Researcher: The target is a DUF4826 domain-containing protein from Alteromonadales.

Target sequence: MTEKLEPLTEEQIQNWAREQFQKANQFLAQEGVLFDSVDTEKSRYLPPLVAIWKIKALDSKVYWVLTGDLPTDFMLASVADDARSALKHFSMSWQIKAENLVQNNASNDESQTAYAKLLADRAERIYLLQERAELWK

Starting nanobody, numbered sequentially: QVQLAESGGGLVQPGGSLRLSCSASGGTGRIEKMGWYRQAPGKQRELVASIIYMDSEYTNYADSVKGRFTISRDNVEKRVYLEMNNLKPEDTAVYYCNALTDSTNYWGQGTQVTVSS

Predicted complex (target, then binder):
């Protein structure tokens, strides 16, 4: 068995992106945010790892939404000028949240511990992605 | 600051079903976790089920309720539900709603669930 994976085809990338958009839209709906439009010029995706969406909602607010092989999250678009900066902000936010989840787990809830570990691990991974200038032109 | 209100408790026969509901109000922070705990007379409060507010795939259940109880959430209304199926006499307890908001745990007043022939 080879350990190497073939590069994604254009069709695989398009299917992946469609799935990530559906995930972003479903997440926003759960947060009470109704999708209006997406800024395709400012949005970025790095299949199969992450997608960063700049989405305008029906209430006229604009958000960065992060999807991928990680928990979905969002923030007001005013926090960051571009997708790269938004990814850095998500990383910093998740590091803080992971610390809080660990510190506030008096019942030793294993799902909370696992989620904190996932957030910390993924925060480090997305930090490293935003550090790689070649990925952001 | 955060107030939690439980509903849906009651008396049911073994093998029956109940659905508990809990709503959160009064807080300004994002809810990080919601869950259900229970306390039977003479016993310590124990975790029944919990759900991470940002990712529904992160749920936890006590071993004694796995396969019978399901936790779910409604982020817009800040509600959590506990669907309890195939209830047993040992499930009899006061069930408390819990929310972790801004790294602070909040508790409801509890709702009685009684499973008896």
């Amino acid at each position: 068995m080879t350990e190497k994976l073939e590069p994604l085809t254009e069709e695989q990338i398009q299917n992946w992106a469609r799935e990530q958009f559906q995930k972003a839209n479903q997440f926003l709906a759960q947060e009470g945010v109704l999708f209006d439009s997406v800024d395709t010029e400012k949005s970025r995706y790095l299949p199969p790892l992450v997608a960063i969406w700049k989405i305008k909602a029906l209430d006229s607010k604009v958000y960065w939404v992060l999807t991928g092989d990680l928990p979905t999250d969002f923030m007001l678009a005013s926090v960051a000028d571009d997708a790269r900066s938004a990814l850095k902000h998500f990383s910093m936010s998740w590091q803080i949240k992971a610390e809080n989840l660990v510190q506030n787990n008096a019942s030793n809830d294993e799902s909370q511990t696992a989620y904190a570990k996932l957030l910390a691990d993924r925060a480090e991974r997305i930090y490293l992605l935003q550090e790689r200038a070649e990925l952001w032109k | 600051q955060v107030q939690l209100a439980e509903s849906g408790g009651g008396l049911v026969q073994p093998g029956g079903s109940l659905r508990l509901s809990c709503s959160a109000s009064g807080g300004t922070g994002r809810i990080e976790k919601m869950g259900w705990y229970r306390q039977a007379p003479g016993k310590q409060r124990e975790l029944v089920a919990s759900i991470i507010y940002m990712d529904s795939e992160y749920t936890n259940y006590a071993d004694s309720v796995k396969g019978r109880f399901t936790i779910s959430r409604d982020n817009v209304e800040k509600r959590v539900y506990l669907e309890m199926n195939n209830l047993k006499p040992e499930d009899t307890a006061v069930y408390y709603c819990n929310a972790l908001t801004d790294s602070t745990n909040y508790w409801g007043q509890g709702t009685q669930v009684t499973v008896s022939s």

Modeller: All structures and binding outcomes here come from computed models, not measurements.

Researcher: Does D to I at position 55, in CDR2, make a better binder?

Modeller: No, a poorer one is predicted, so the starting design stays. D55 has no steady target contact, and the variant cannot be placed reliably, leaving the cause unclear.

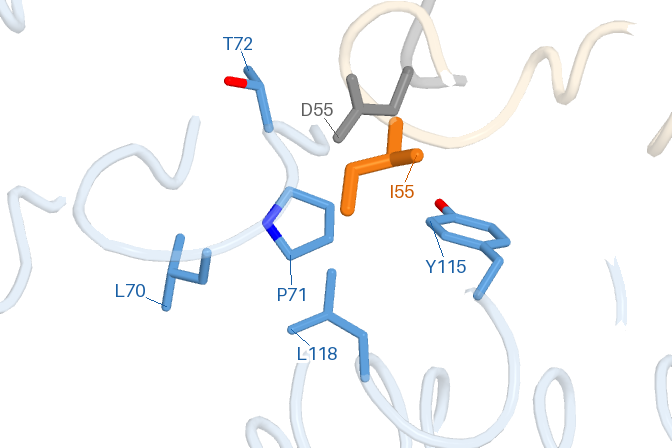
D to I at position 55 near target L70, P71 and L118, with the old side chain gray, the new orange and target residues blue. Each close-up shows one of several predicted models, with close polar atoms joined by dashes; some don't hold up in repeat predictions, and the text doesn't count them.

Researcher: Suppose we make S to R at position 50 and N to H at position 105. Does binding weaken?

Modeller: Yes, sharply, in the prediction. S50 in CDR2 hydrogen-bonds to target D109, while N105 in CDR3 grazes target N104. Arginine may be too bulky, but no dependable pose emerges and neither mutation is isolated.

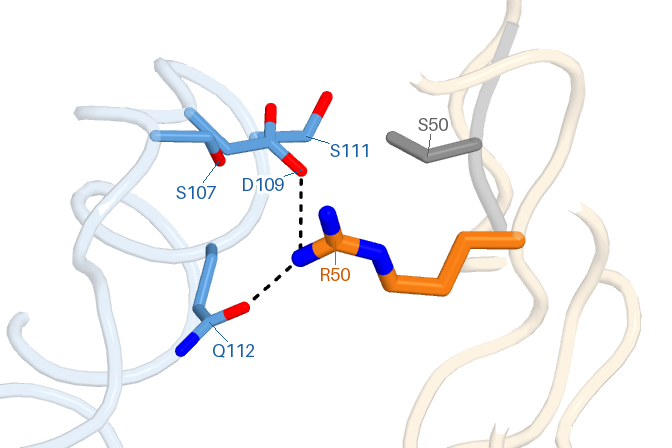
S to R at position 50 near target D109, S111 and Q112.

Researcher: Does I to L at position 52 impair binding?

Modeller: Yes, predicted binding suffers. I52 in CDR2 rests against target Y115, and with leucine the binder's placement is uncertain. Both are hydrophobic, so branching probably matters.

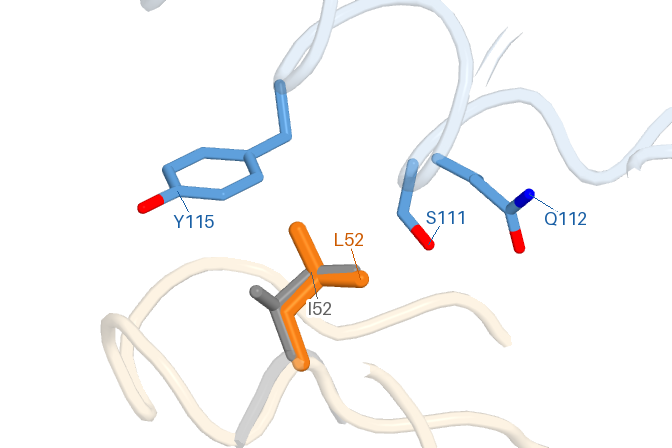
I to L at position 52 near target S111, Q112 and Y115.

Researcher: Is the binder improved by D to Y at position 55?

Modeller: It appears so in the model, making this the best design so far. Where aspartate held nothing, tyrosine hydrogen-bonds to target D69 and lies against D69, L70, P71 and L118. A ring with a polar tip seems to suit this partly hydrophobic patch.

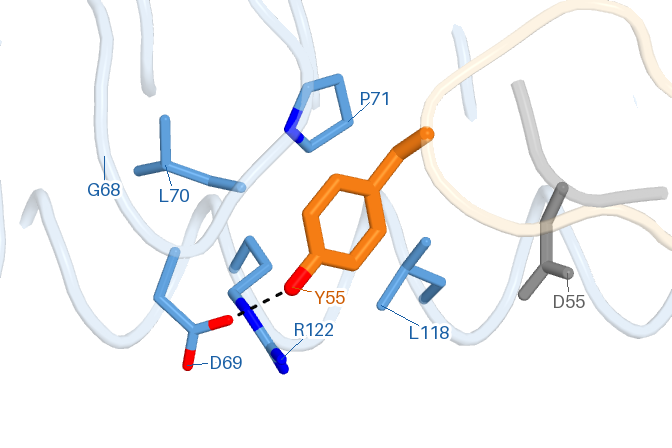
D to Y at position 55 near target D69, L70, P71 and L118.

Researcher: Which binds more strongly, that design or a variant with E to T at position 32 and Y to W at position 55?

Modeller: The best design so far, by a wide predicted margin. The variant has no trustworthy pose. Threonine cannot keep the salt bridge from E32 in CDR1 to target K97, and tryptophan may overfill the tyrosine's site. Either could be responsible.

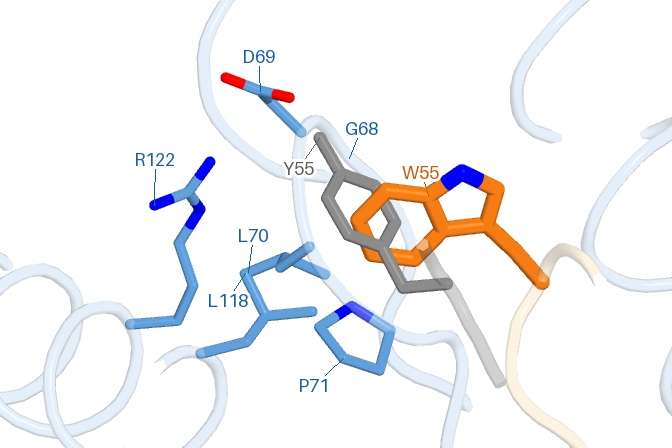
Y to W at position 55 near target D69, P71 and L118.

Researcher: Is M to E at position 54, in CDR2, better?

Modeller: Yes, it is predicted to be much better, and we keep it. The contacts don't explain why. M54 touches target Y115, whereas glutamate has no lasting partner. Binder Y55 picks up Y115 but lets go of target D69 and L70.

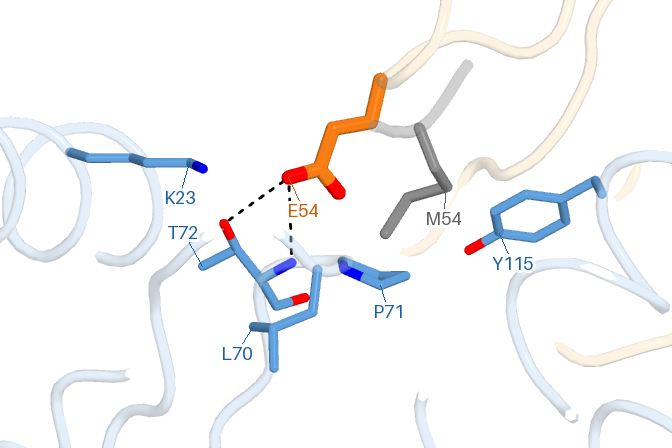
M to E at position 54 near target K23, T72 and Y115.

Researcher: Would G to I at position 29 with L to V at position 100 weaken binding?

Modeller: Yes, the model expects so. Position 29 in CDR1 has no stable contact either way. In CDR3, the shorter valine still brushes target L101 and Q112 but not N104, which also loses its hydrogen bond to binder S103's backbone. Lost reach or lost glycine flexibility could be the cause.

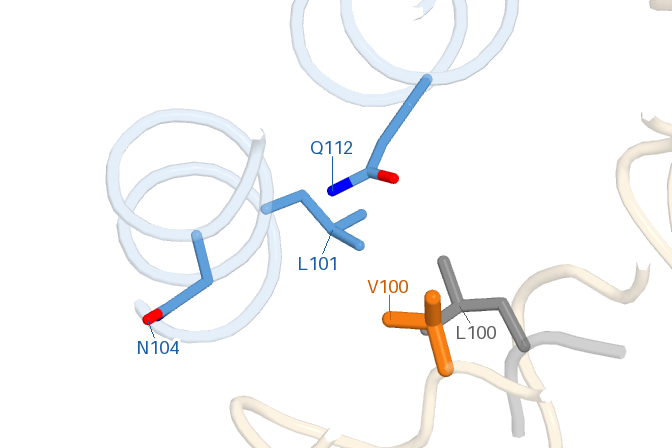
L to V at position 100 near target L101, N104 and Q112.

Researcher: Do G to N at position 29 and S to I at position 50 impair binding?

Modeller: Yes, severely, as modelled. N29 finds no steady partner. Isoleucine leans on target S111 but cannot make serine's hydrogen bonds to target D109 and S111, and the binder shifts. The missing hydroxyl is a plausible cause, though not isolated.

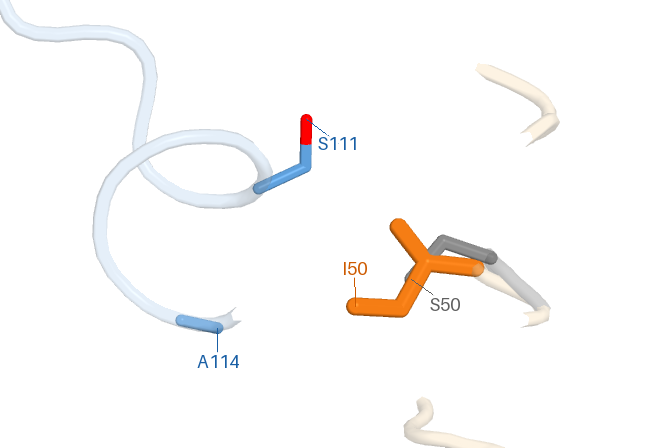
S to I at position 50 near target S111 and A114.

Researcher: Do K to Y at position 33 and E to Q at position 54 improve the binder?

Modeller: They are predicted to, and both carry forward in a shifted pose. In CDR1, lysine's salt bridge to target D109 gives way to a ring lying on target S111, Q112 and Y115 and hydrogen-bonding to Q112's backbone. Unlike glutamate, Q54 engages the target, touching F27 and T72 and hydrogen-bonding to Q30 and, backbone to backbone, T72. Either or both may supply the gain.

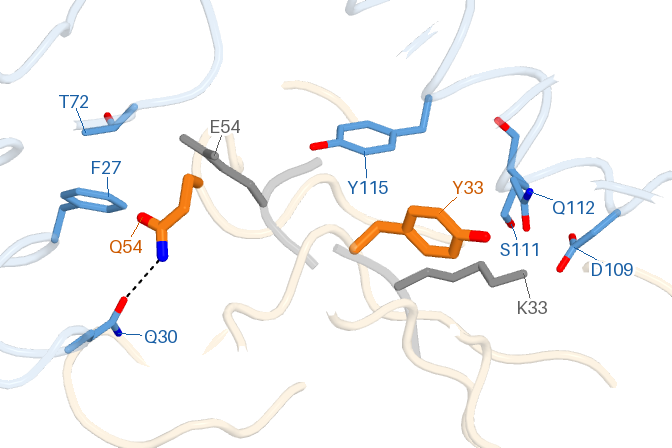
K to Y at position 33 and E to Q at position 54 near target F27, Q30, T72, Q112 and Y115.

Researcher: How does Y to L at position 58 rank against the best design so far?

Modeller: Far lower in predicted binding. Y58 in CDR2 meets target L118, while leucine settles on A114 and Y115 instead. Binder E32, Q54 and Y55 each lose a hydrogen bond, suggesting that the ring helps seat the whole interface.

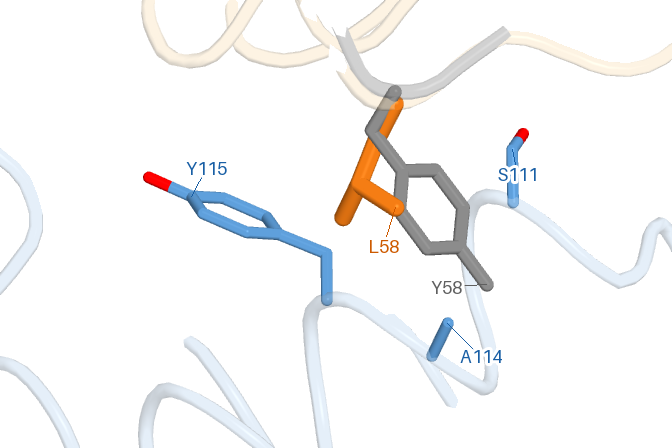
Y to L at position 58 near target S111, A114 and Y115.

Researcher: Is the binder better with Y to G at position 53 and Y to D at position 55?

Modeller: No, it is predicted to be much poorer. Position 53 in CDR2 only skims the target either way. Y55 by now hydrogen-bonds to target D69 and R122 and covers L70, P71 and L118. Aspartate trades these for a salt bridge to target K23 and hydrogen bonds to T72, and the pose moves. That exchange looks unfavorable, though glycine may also loosen the loop.

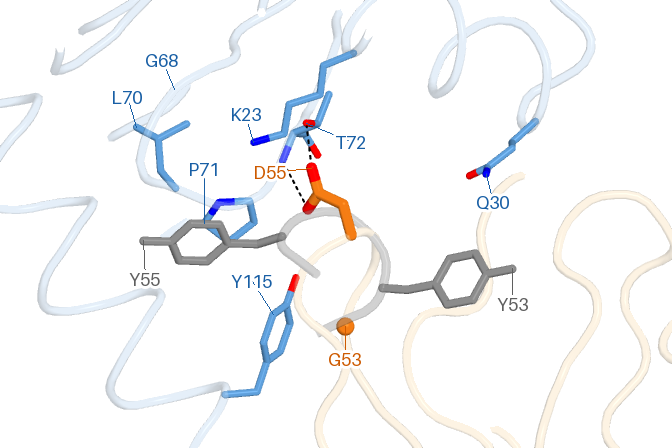
Y to G at position 53 and Y to D at position 55 near target K23, Q30 and T72.

Researcher: Suppose we make L to Q at position 100. Is binding poorer?

Modeller: Yes, far poorer in the model. L100 now sits against target Y115. Glutamine hydrogen-bonds to target Q112 instead, the binder moves, and its E32 also loses Y115. Hydrophobic contact seems more valuable here.

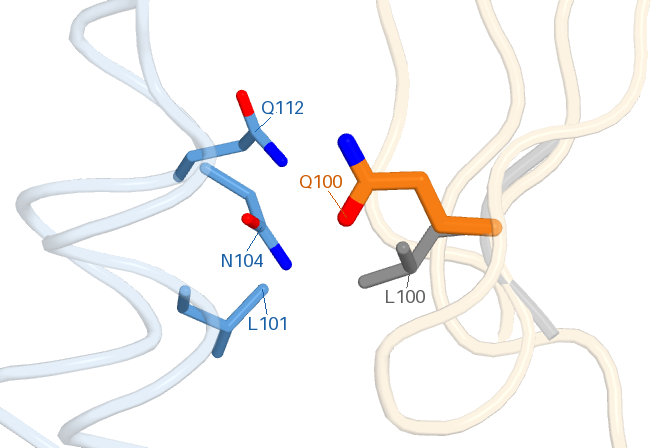
L to Q at position 100 near target L101, N104 and Q112.

Researcher: Do Y to R at position 55 and E to V at position 57 hurt binding?

Modeller: Yes, the predicted loss is large, with no credible pose. Valine removes the salt bridge from E57 in CDR2 to target K23, while arginine removes the ring and may repel target R122. Their effects cannot be separated.

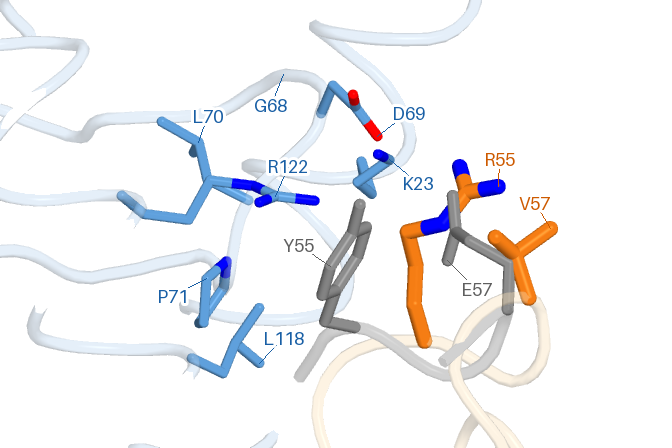
Y to R at position 55 and E to V at position 57 near target K23, D69 and R122.

Researcher: Does D to N at position 102 improve things?

Modeller: It appears not; predicted binding is about the same, so D102 stays. Neither residue at this CDR3 position holds the target, which probably makes the charge unimportant.

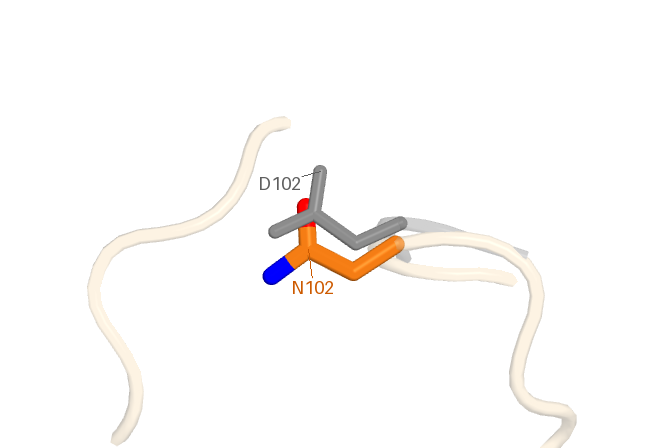
D to N at position 102, with no target residue close enough to draw.

Researcher: Which is stronger, N to D at position 105 or the best design so far?

Modeller: The latter is predicted to be far stronger. N105 now hydrogen-bonds to target Q112. Aspartate cannot donate a side-chain hydrogen bond and may repel target D109, but the variant's pose is too uncertain to tell.

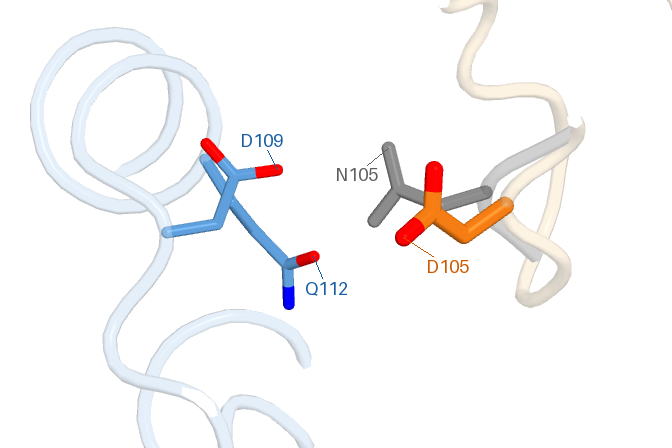
N to D at position 105 near target D109 and Q112.

Researcher: Do Y to K at position 33 and Y to D at position 55 give a better binder?

Modeller: No, a much weaker one is expected. Lysine holds only target S111, giving up Q112 and Y115. Aspartate swaps tyrosine's whole patch for a salt bridge to target K23. These narrower contacts apparently cannot replace two rings.

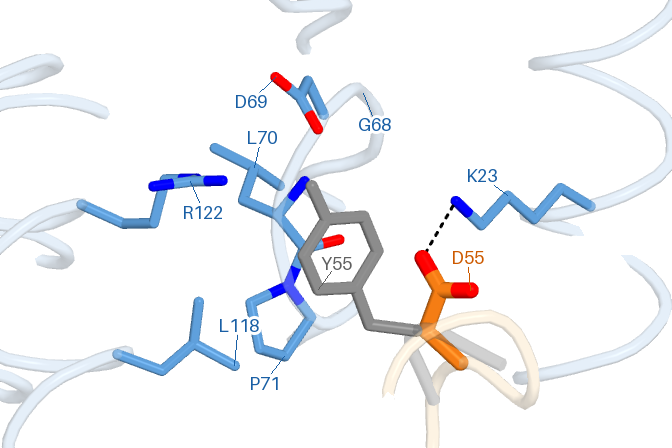
Y to D at position 55 near target K23, D69 and L118.

Researcher: Would R to K at position 30 with Y to H at position 55 weaken binding?

Modeller: No, the prediction is about level, so we keep the best design so far. In CDR1, lysine preserves arginine's contact with target F27 and salt bridge to D73, though not the bridge to E31. Histidine holds target D69, L70 and P71 but misses L118 and R122. Retaining the charge and a polar ring may be enough.

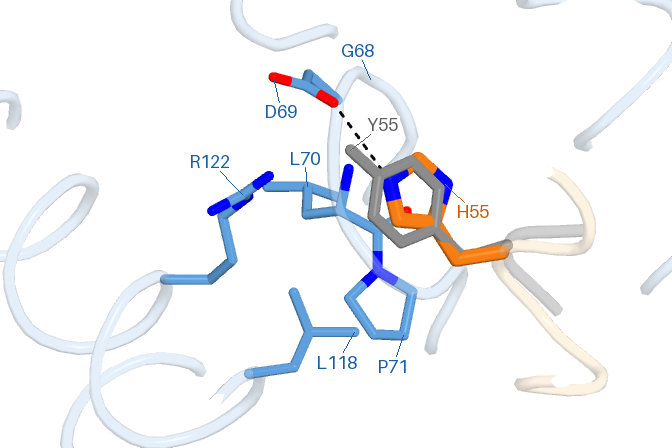
Y to H at position 55 near target D69, L70 and P71.

Researcher: Does Y to E at position 33 impair binding?

Modeller: Yes, greatly, according to the model. Glutamate offers just a hydrogen bond to target S111, losing the ring's hold on Q112 and Y115. Broad contact with this helix seems important.

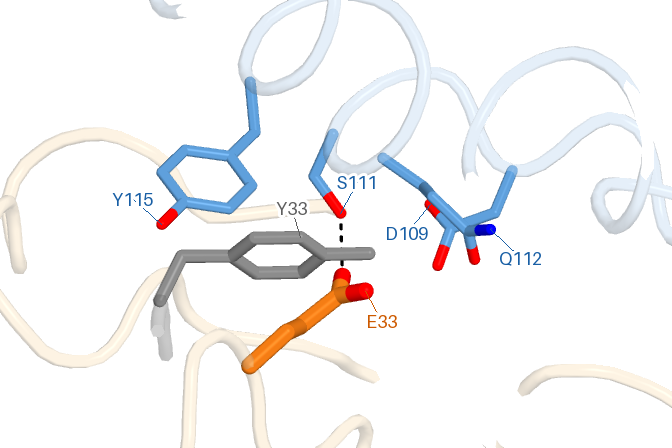
Y to E at position 33 near target S111, Q112 and Y115.

Researcher: Which design is best overall?

Modeller: The one with Y33, Q54 and Y55, confidently modelled and predicted to bind far better than the start.

Its sequence: QVQLAESGGGLVQPGGSLRLSCSASGGTGRIEYMGWYRQAPGKQRELVASIIYQYSEYTNYADSVKGRFTISRDNVEKRVYLEMNNLKPEDTAVYYCNALTDSTNYWGQGTQVTVSS

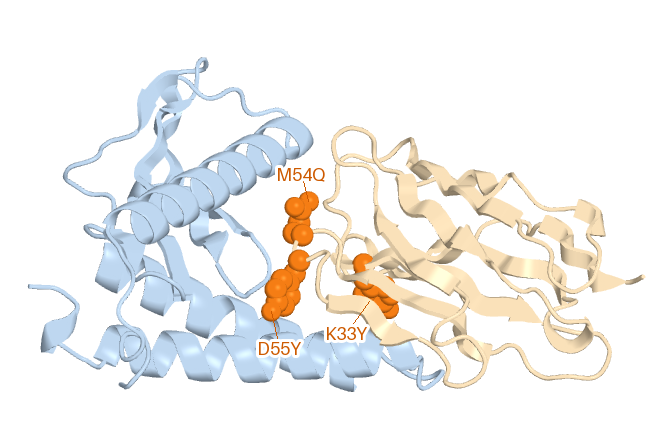
The final complex, with the target pale blue, the binder pale orange and side chains differing from the start as orange spheres.

Researcher: What does this target want from a binder?

Modeller: The predictions favor close packing on the target helix bearing Q112, Y115 and L118, with tyrosines at binder positions 33 and 58, isoleucine at 52 and leucine at 100. Position 55 suits a polar ring against target D69 to P71: tyrosine, or possibly histidine.

Around these, they favor binder Q54 reaching target Q30 and T72, a neutral amide at 105 for target Q112, and probably a small serine at 50. Salt bridges complete the modelled interface, from a positive residue at binder 30 to target D73, and from binder E32 and E57 to target K97 and K23, though none is tested alone.

They argue against charged replacements for the rings at 33 and 55, isoleucine at 55, leucine at 52 or 58, glutamine at 100 and aspartate at 105.